# Fitting a minibinder to a Lon N-terminal domain

The site on this bacterial Lon N-terminal domain-containing protein posed a mixed chemical problem. Its strands, loops and helices presented nonpolar side chains among charged and polar ones, so a binder had to cover greasy surface without stranding groups that need water or a hydrogen-bond partner.

Target sequence: MSINLPPKVLPEILPVFPLTGALLLPGTVLPLHIFEPRYRNMVEDALQAEGVFGMIQPVVPRQDNRPSPGADKETPELYKVGCAGYIERWQKLSDGRYMIQLKGLNRFRAEVEMPLHRGYRRVKAYYGDFPDSTARPDWRCDRVALIRALEEYGKAHGLQVESSQLDRSTDFDLVNLLGVALPFHPAEKQALLEAPSVKDREEVLVNLLQLGAGPTAAGSDTPTRTVN

Starting minibinder, 81 residues: MERSLAEQVRARARRAIARGDRDELDYLFGSPDDDDEESLLAEQARKLAAEYKLPSPEAIADALFDVYVELYEEIRRVRRQ

The predicted pose of the binder on its target:
Amino acid sequence: MSINLPPKVLPEILPVFPLTGALLLPGTVLPLHIFEPRYRNMVEDALQAEGVFGMIQPVVPRQDNRPSPGADKETPELYKVGCAGYIERWQKLSDGRYMIQLKGLNRFRAEVEMPLHRGYRRVKAYYGDFPDSTARPDWRCDRVALIRALEEYGKAHGLQVESSQLDRSTDFDLVNLLGVALPFHPAEKQALLEAPSVKDREEVLVNLLQLGAGPTAAGSDTPTRTVN
Amino acid sequence: MERSLAEQVRARARRAIARGDRDELDYLFGSPDDDDEESLLAEQARKLAAEYKLPSPEAIADALFDVYVELYEEIRRVRRQ
């Protein structure tokens, strides 16, 4: 059986998987194919412990600044906020690679980075800045505005919105699900992640949906606007 | 009665395997040469959700996981050719 229960306690020393463009939020699931030896080590170590590691983005996107081959030994600067998840489902493949589904638990702040362990990075994680990591079944968003923005965004991006599927989620889960599932840019995903509350995340999400529904050149609204 | 998403993805993958169609396998499951590790299946799930007119990429992500795990050895054999 390759399914884990959520842990009762989050680790103070958190293994991290730096991945540009990855977004994990509490209650969401991120499918990952783990093939690099250092990250196979991380998964193996996590499975022998709490089954937990954190997703976090490097500050420099993997584009023109991509490391050369062998870059697994480099330690690029990371953003300060990530999301810890547990390995809810996993399968070790015949060549030692892993397929996993990482379930988001709690956002964290990376306070201190530890030395490399078996090739992967670890941080001392602080979870106390993120009280909204627990599901809020009573919280309500502006569903009419959100669905309208989502429909316009989907039309612009060839995505079909099925409203009956949206009705199955709590509003808290819906906001986080949409943030993870939609093809936002890495900096936009980081803004969604760093939103102080789910209410703030809803506002970021609706703004991103509206901007993407009337597409401008990539990043043009940000770099061509006068910043106040 | 419509086939499940997993059955549809499996059938598509098996056709690609039978034809040695690496491009189709990379479309479904990502290229092994991609060094961008951001949820390779998530991007495939996003593209396929649009193609299959699904409400979200998560609707097909489990199907991609299940089929890739099931057919992994056969996919590897095609990719090594």

All structures and changes in binding were predicted by computation, and none was confirmed by measurement. Each step applied its substitutions to the running best, initially the starting design.

## Step 1: E38D

E38D was evaluated for its effect on binding, and the prediction was neutral. The binder's loop glutamate had rested against target L19 and A22. In a shifted pose, the shorter aspartate only grazed target H33 and F35, and binder E37 lost its packing with F35. The starting design remained the running best.

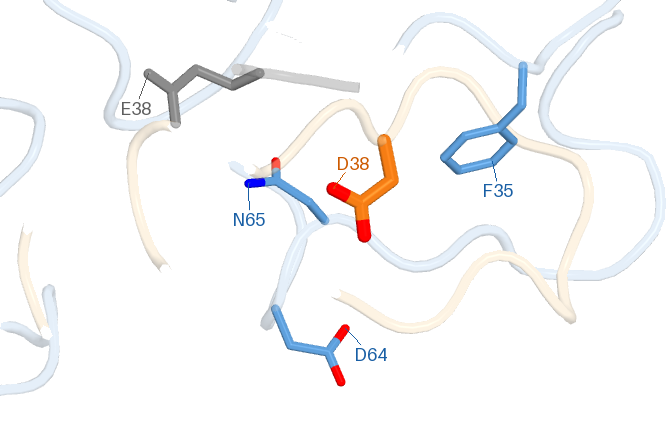
E38D near target F35, D64 and N65, with the old binder laid onto the new pose, the old side chain gray, the new one orange and target residues blue. Each close-up shows one of several predicted models, with close polar atoms joined by dashes; the description keeps to bonds found in a majority of the models.

## Step 2: E37S

The binder received E37S, and the predicted outcome was no change in binding. This loop glutamate had leaned on target F17 and F35, close to the negative charge of target E36. Serine made only glancing contacts, so lost packing may have offset relief from repulsion. The substitution was set aside.

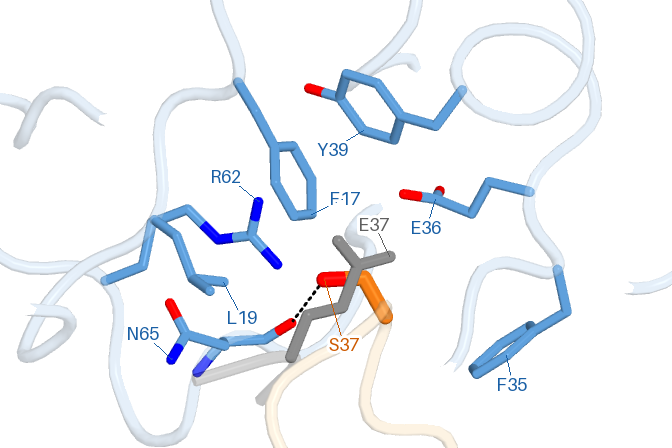
E37S with target F17, L19, F35, E36 and N65.

## Step 3: E37S and L40E

Introduced together, E37S and L40E were a predicted improvement for binding. The pose shifted, and binder S37 hydrogen-bonded to the backbone of target N65 and lay against P67. Loop position 40, previously without a steady partner, now brushed target residues including L19, P31 and R225, while binder A42 gained packing with target P31.

Since E37S alone had been neutral, the gain appeared to need L40E, by itself or in concert with the serine. Both were carried forward.

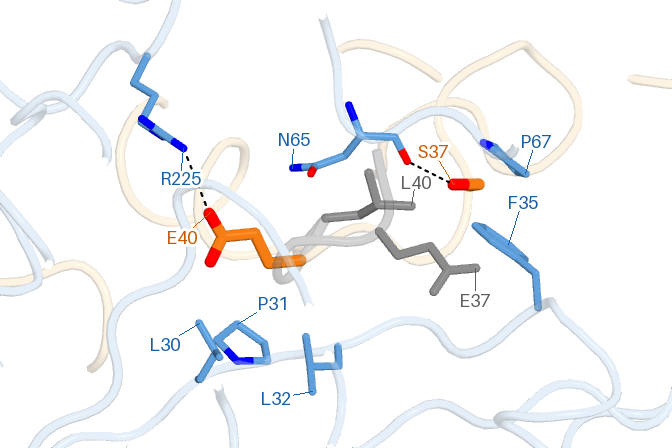
E37S and L40E with target P31, F35, N65, P67 and R225, the old binder laid onto the new pose.

## Step 4: L54F

With L54F in place, the binder was predicted to outperform the running best. The loop leucine had scarcely reached target Q165, whereas phenylalanine settled against target L159, Q160, V161 and L182. The pose shifted, adding contacts with target L30 and P31 but breaking a salt bridge between binder D35 and target R66. The larger ring probably buried nonpolar surface that leucine had left exposed. L54F was kept.

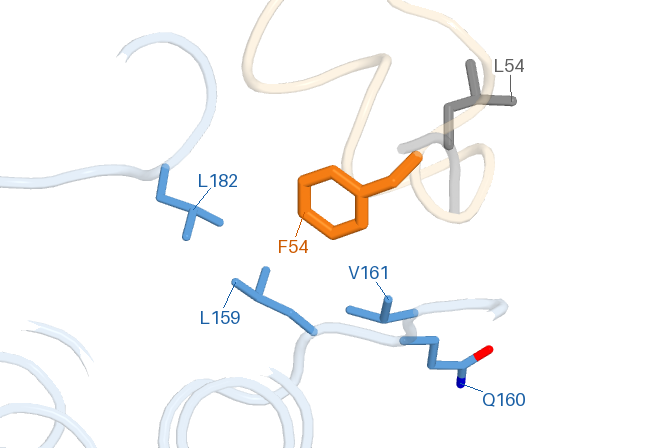
L54F with target L159, Q160, V161 and L182, the old binder laid onto the new pose.

## Step 5: S39G and L41M

With S39G and L41M present, the binder's hold was expected to tighten. The contacts of these loop residues did not explain why: position 39 still skimmed target L19, and position 41 still met target P31, L32, H33 and M99. Nearby, however, binder E38 gained packing with target F17 and hydrogen bonds to the backbone of F35 and E36. Glycine's flexibility may have let the loop settle, though neither substitution was tested alone. Both were kept.

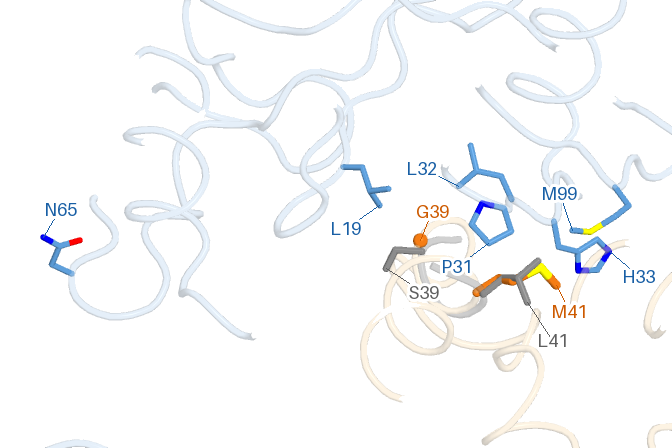
L41M and S39G with target L19, P31, L32, H33 and M99.

## Step 6: E38D

The E38D variant's predicted binding paralleled the running best. Aspartate preserved the hydrogen bonds to the backbone of target F35 and E36, along with packing that included F17, I34 and Y39. Either length of acidic side chain apparently served, and the running best stood.

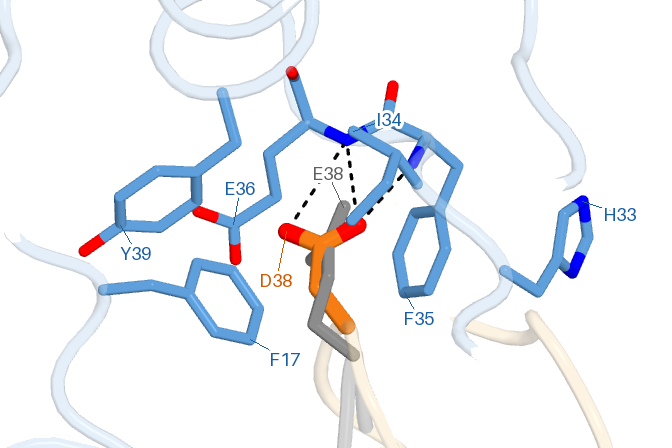
E38D with target F17, I34, F35, E36 and Y39.

## Step 7: R46N and Y68F

R46N and Y68F were evaluated together, and the computed call was neutral. In binder helix 3, asparagine removed a positive charge near target K189 and hydrogen-bonded to the backbone of V180, giving up contact with P183. In helix 4, phenylalanine stayed against target H33 and M99 but lacked tyrosine's hydrogen bond to H33. The effects may have been small or may have cancelled. Neither substitution was retained.

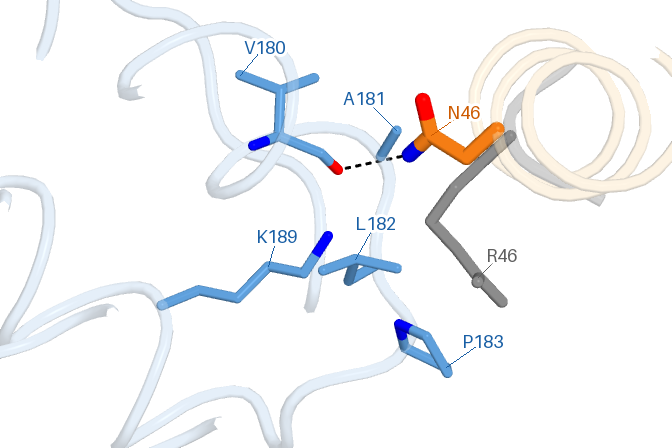
R46N with target V180, A181, P183 and K189.

## Step 8: E38D and A61S

The binder received E38D and A61S, and modelled binding did not change. Aspartate again reproduced glutamate's contacts. In helix 4, alanine had nestled against target V29, P31 and Q101; serine kept P31 and hydrogen-bonded to Q101. A new hydrogen bond often only repays the cost of taking its partners out of water, as may have happened here. The pair was set aside.

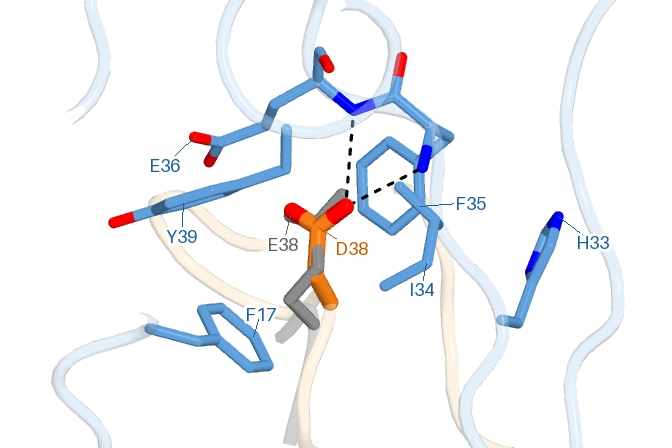
E38D with target F17, H33, F35 and E36.

## Step 9: A61G and F65M

Introduced into helix 4, A61G and F65M were a large predicted setback. Glycine gave up alanine's packing, although its backbone hydrogen-bonded to target Q101. Methionine reached the same target residues as phenylalanine: M1, R89, W90, M99, I100 and Q101. Elsewhere, binder Y68 lost its hydrogen bond to target H33, and binder R76 its salt bridge to target D95. A loosened helix, the loss of a flat ring, or both could have been responsible. The pair was discarded.

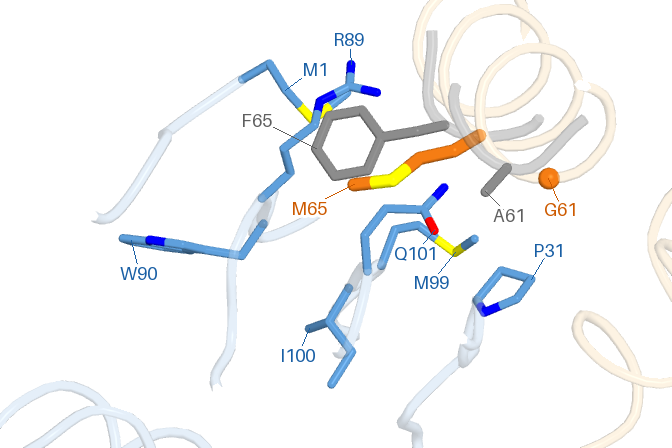
F65M and A61G with target P31, R89, W90, M99 and Q101.

## Step 10: F65H

With F65H in place, the binder was predicted to fall far below the running best. The complex could not be modelled reliably, so histidine's contacts were unknown. Phenylalanine had covered the target strands around W90, M99 and I100, and a smaller, more polar ring plausibly suited that surface poorly. Binder F65 stayed.

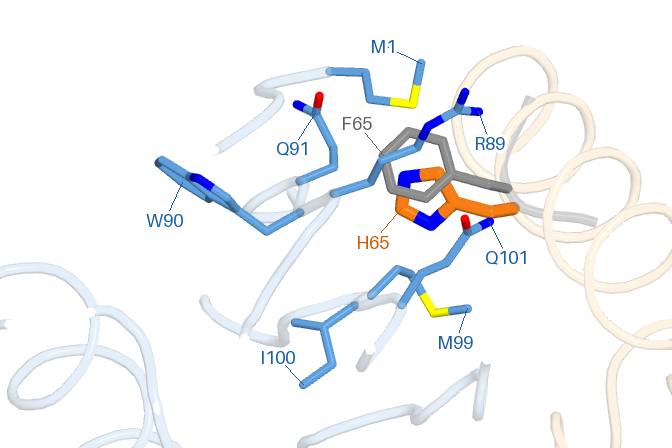
F65H with target R89, W90, M99, I100 and Q101.

## Step 11: P57M, E58L and A61T

With P57M, E58L and A61T present, the binder's hold was expected to loosen. The contacts of these helix 4 residues offered little explanation. Methionine met target L177 as proline had, leucine made firmer contact with target V29, and threonine hydrogen-bonded to target Q101, while binder M41 lost target L32. Branched threonine may have fitted poorly in alanine's place, but no single substitution could be blamed. None was kept.

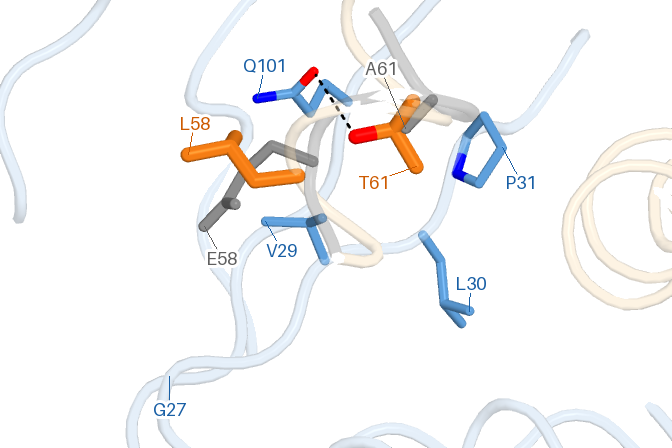
A61T and E58L with target G27, V29, P31 and Q101.

## Step 12: E58T and Y68I

The variant carrying E58T and Y68I fell far short of the running best in predicted binding. Position 58 touched the target only lightly before and after. Isoleucine at 68 kept target M99 but lost both packing and a hydrogen bond with H33. Because phenylalanine had been tolerated in step 7, losing the aromatic ring was a plausible cause, although two beta-branched residues might also have strained helix 4. Both were dropped.

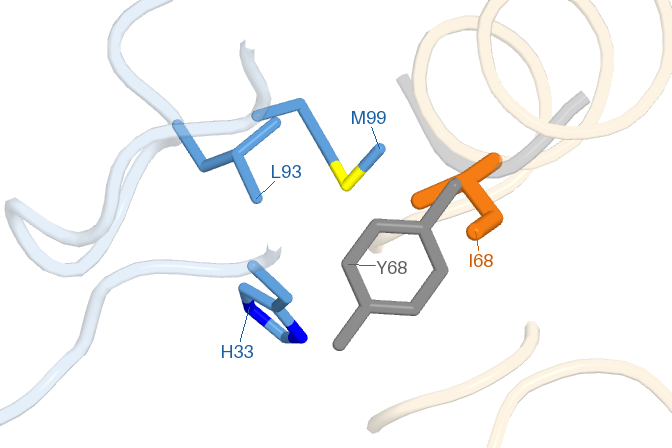
Y68I with target H33, L93 and M99.

## Step 13: F65W and D66E

F65W and D66E were evaluated together, and the prediction was strongly unfavorable. Tryptophan retained phenylalanine's partners and added target Q91. Glutamate, despite having aspartate's charge, lost the salt bridge to target R89. The bulkier ring may have fitted badly, or the missing ion pair may have been costly; this step could not separate the two. The running best was unchanged.

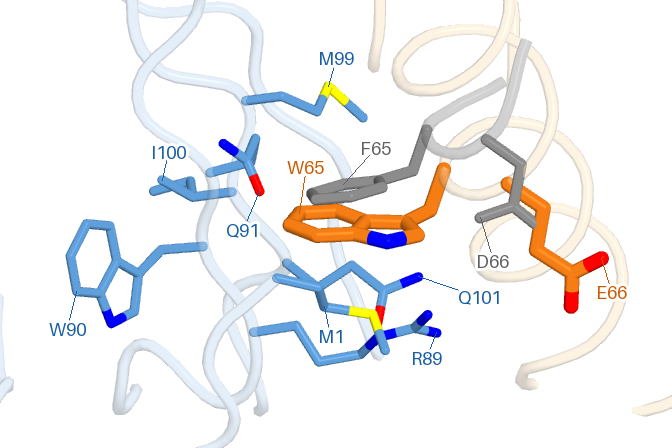
F65W and D66E with target R89, W90, Q91 and M99.

## Step 14: E38D, R46N and A61S

The binder received E38D, R46N and A61S, with no change in predicted binding. Aspartate kept the hydrogen bonds to the target backbone, asparagine bonded to the backbone of target V180, and serine to target Q101. Meanwhile, binder M41 slipped away from target L32 and H33. Added polar contacts again brought no evident net benefit, and the variant was set aside.

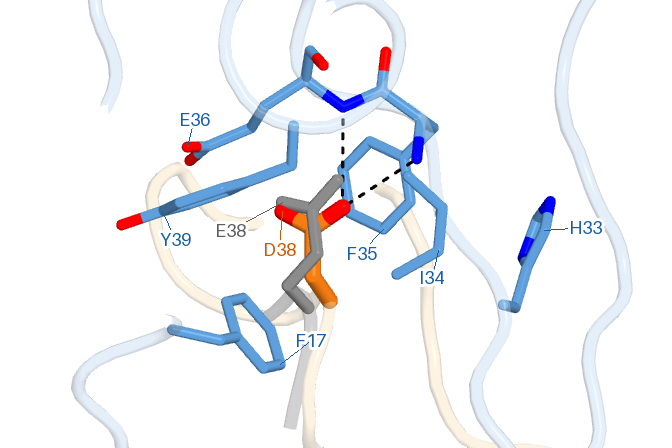
E38D with target F17, I34, F35 and E36.

## Step 15: D66I and R76F

Introduced into helix 4, D66I and R76F were a predicted setback for binding. Isoleucine could not replace the salt bridge to target R89. Phenylalanine found no steady partner where arginine had hydrogen-bonded to target S94 and paired with D95. These polar parts of the site seemed to prefer complementary charges to nonpolar bulk. Neither substitution was kept.

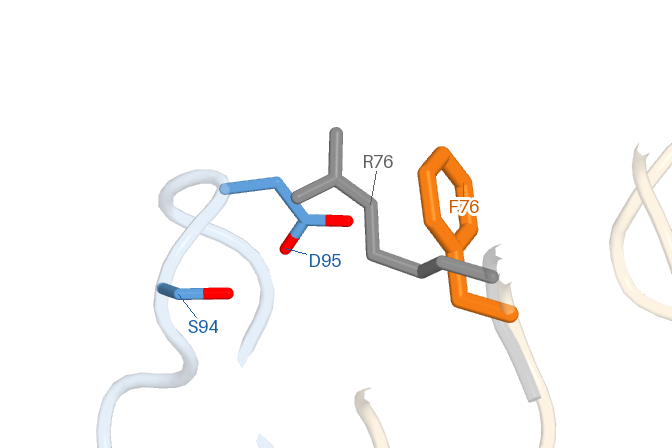
R76F with target S94 and D95.

## Step 16: E38D, R46N and P57L

With E38D, R46N and P57L in place, the binder was predicted to outperform the running best. Early in helix 4, leucine extended proline's contact with target L177 to T28 and V180, while asparagine again bonded to the V180 backbone. The binder's loop contacts also changed. D38 had no steady partner and M41 lost target P31, L32 and H33, but E40 settled against target F17 and L19 and formed a backbone-to-backbone hydrogen bond with target H33.

E38D and R46N had previously appeared only in neutral variants, which suggested a role for leucine's wider packing, although P57L was never tested alone. All three were carried forward.

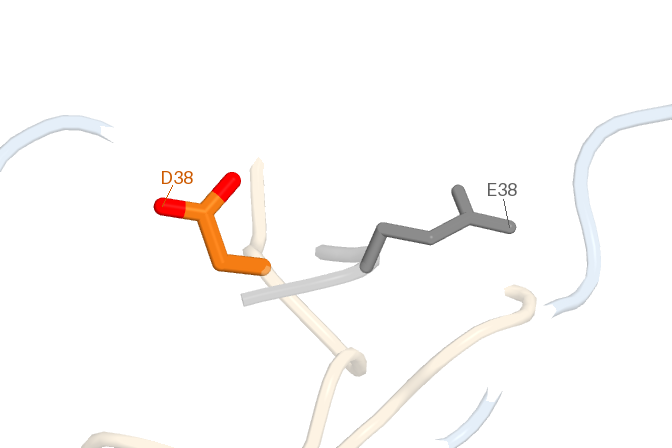
E38D, with the old binder laid onto the new pose and no target residue close enough to be drawn.

## Step 17: D36A, A61S and Y68F

With D36A, A61S and Y68F present, the binder's grip was expected to hold steady. Loop position 36 went from no stable contact to brushing target F35, E36, R66 and P67. Serine gained a hydrogen bond to target Q101 but left V29, and phenylalanine lost the bond to target H33. Binder D34 replaced D33 in a salt bridge with target R97. These exchanges apparently balanced, and the running best stood.

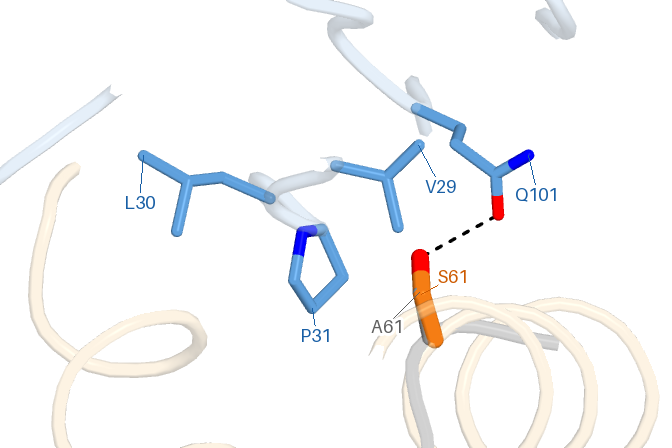
A61S with target V29, L30, P31 and Q101.

## Step 18: A61S and Y68F

The computed binding of the A61S and Y68F variant paralleled the running best. Serine again bonded to target Q101, and phenylalanine preserved the packing against target H33 and M99. The tyrosine hydroxyl thus looked dispensable, at least in this combination. The pair was not adopted.

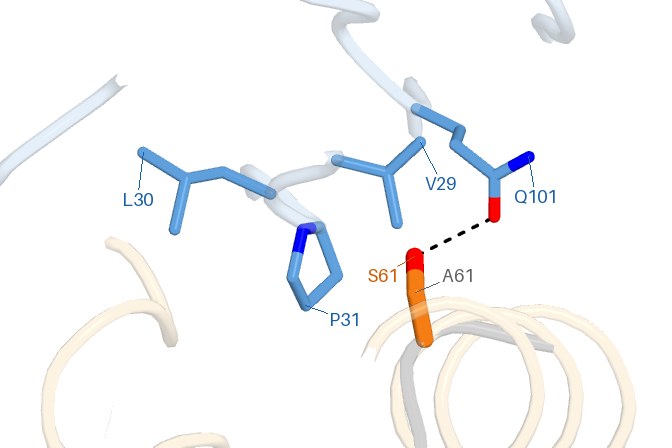
A61S beside target V29, P31 and Q101.

## The final design

The overall best was the design from step 16, predicted to bind far better than the start and with a confidently modelled interface. It carried E37S, E38D, S39G, L40E, L41M, R46N, L54F and P57L.

Final sequence: MERSLAEQVRARARRAIARGDRDELDYLFGSPDDDDSDGEMAEQANKLAAEYKFPSLEAIADALFDVYVELYEEIRRVRRQ

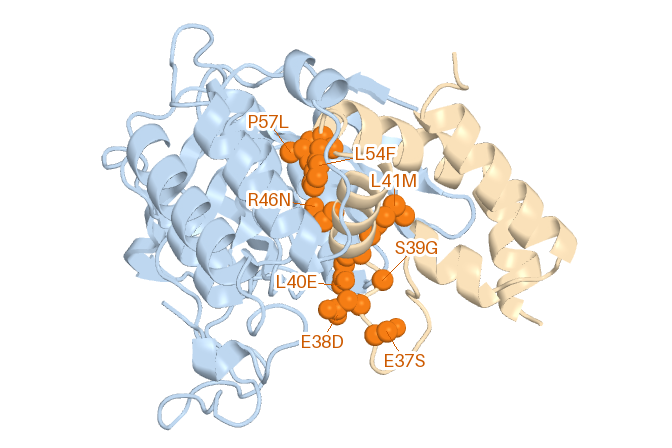
The whole final complex, with the target pale blue, the binder pale orange and the side chains that differ from the start as orange spheres.

## What this target wanted from a binder

The predictions favored an aromatic face on binder helix 4, with F65 across the target strands around W90 and M99, and tyrosine or phenylalanine at 68 against target H33. Position 61 suited a small residue, alanine or serine. Complementary charges bordered this face, with binder D62 and D66 pairing with target R89, and binder R76 with target D95.

They also favored larger nonpolar side chains toward the target's helices. Binder F54, the only substitution that improved predicted binding when made alone, ended against target L150, L166, L178 and L182, while binder L57 covered target T28, L177 and V180. In the binder loop, the favored combination included S37, G39, E40 and M41, with either acid tolerated at 38.

The predictions argued against histidine at 65 and against combinations that replaced F65, removed the ring at 68, put glycine or threonine at 61, or broke the salt bridges at 66 and 76, though individual blame within those combinations remained uncertain. An extra hydrogen bond at 46 or 61 was no guarantee of better predicted binding.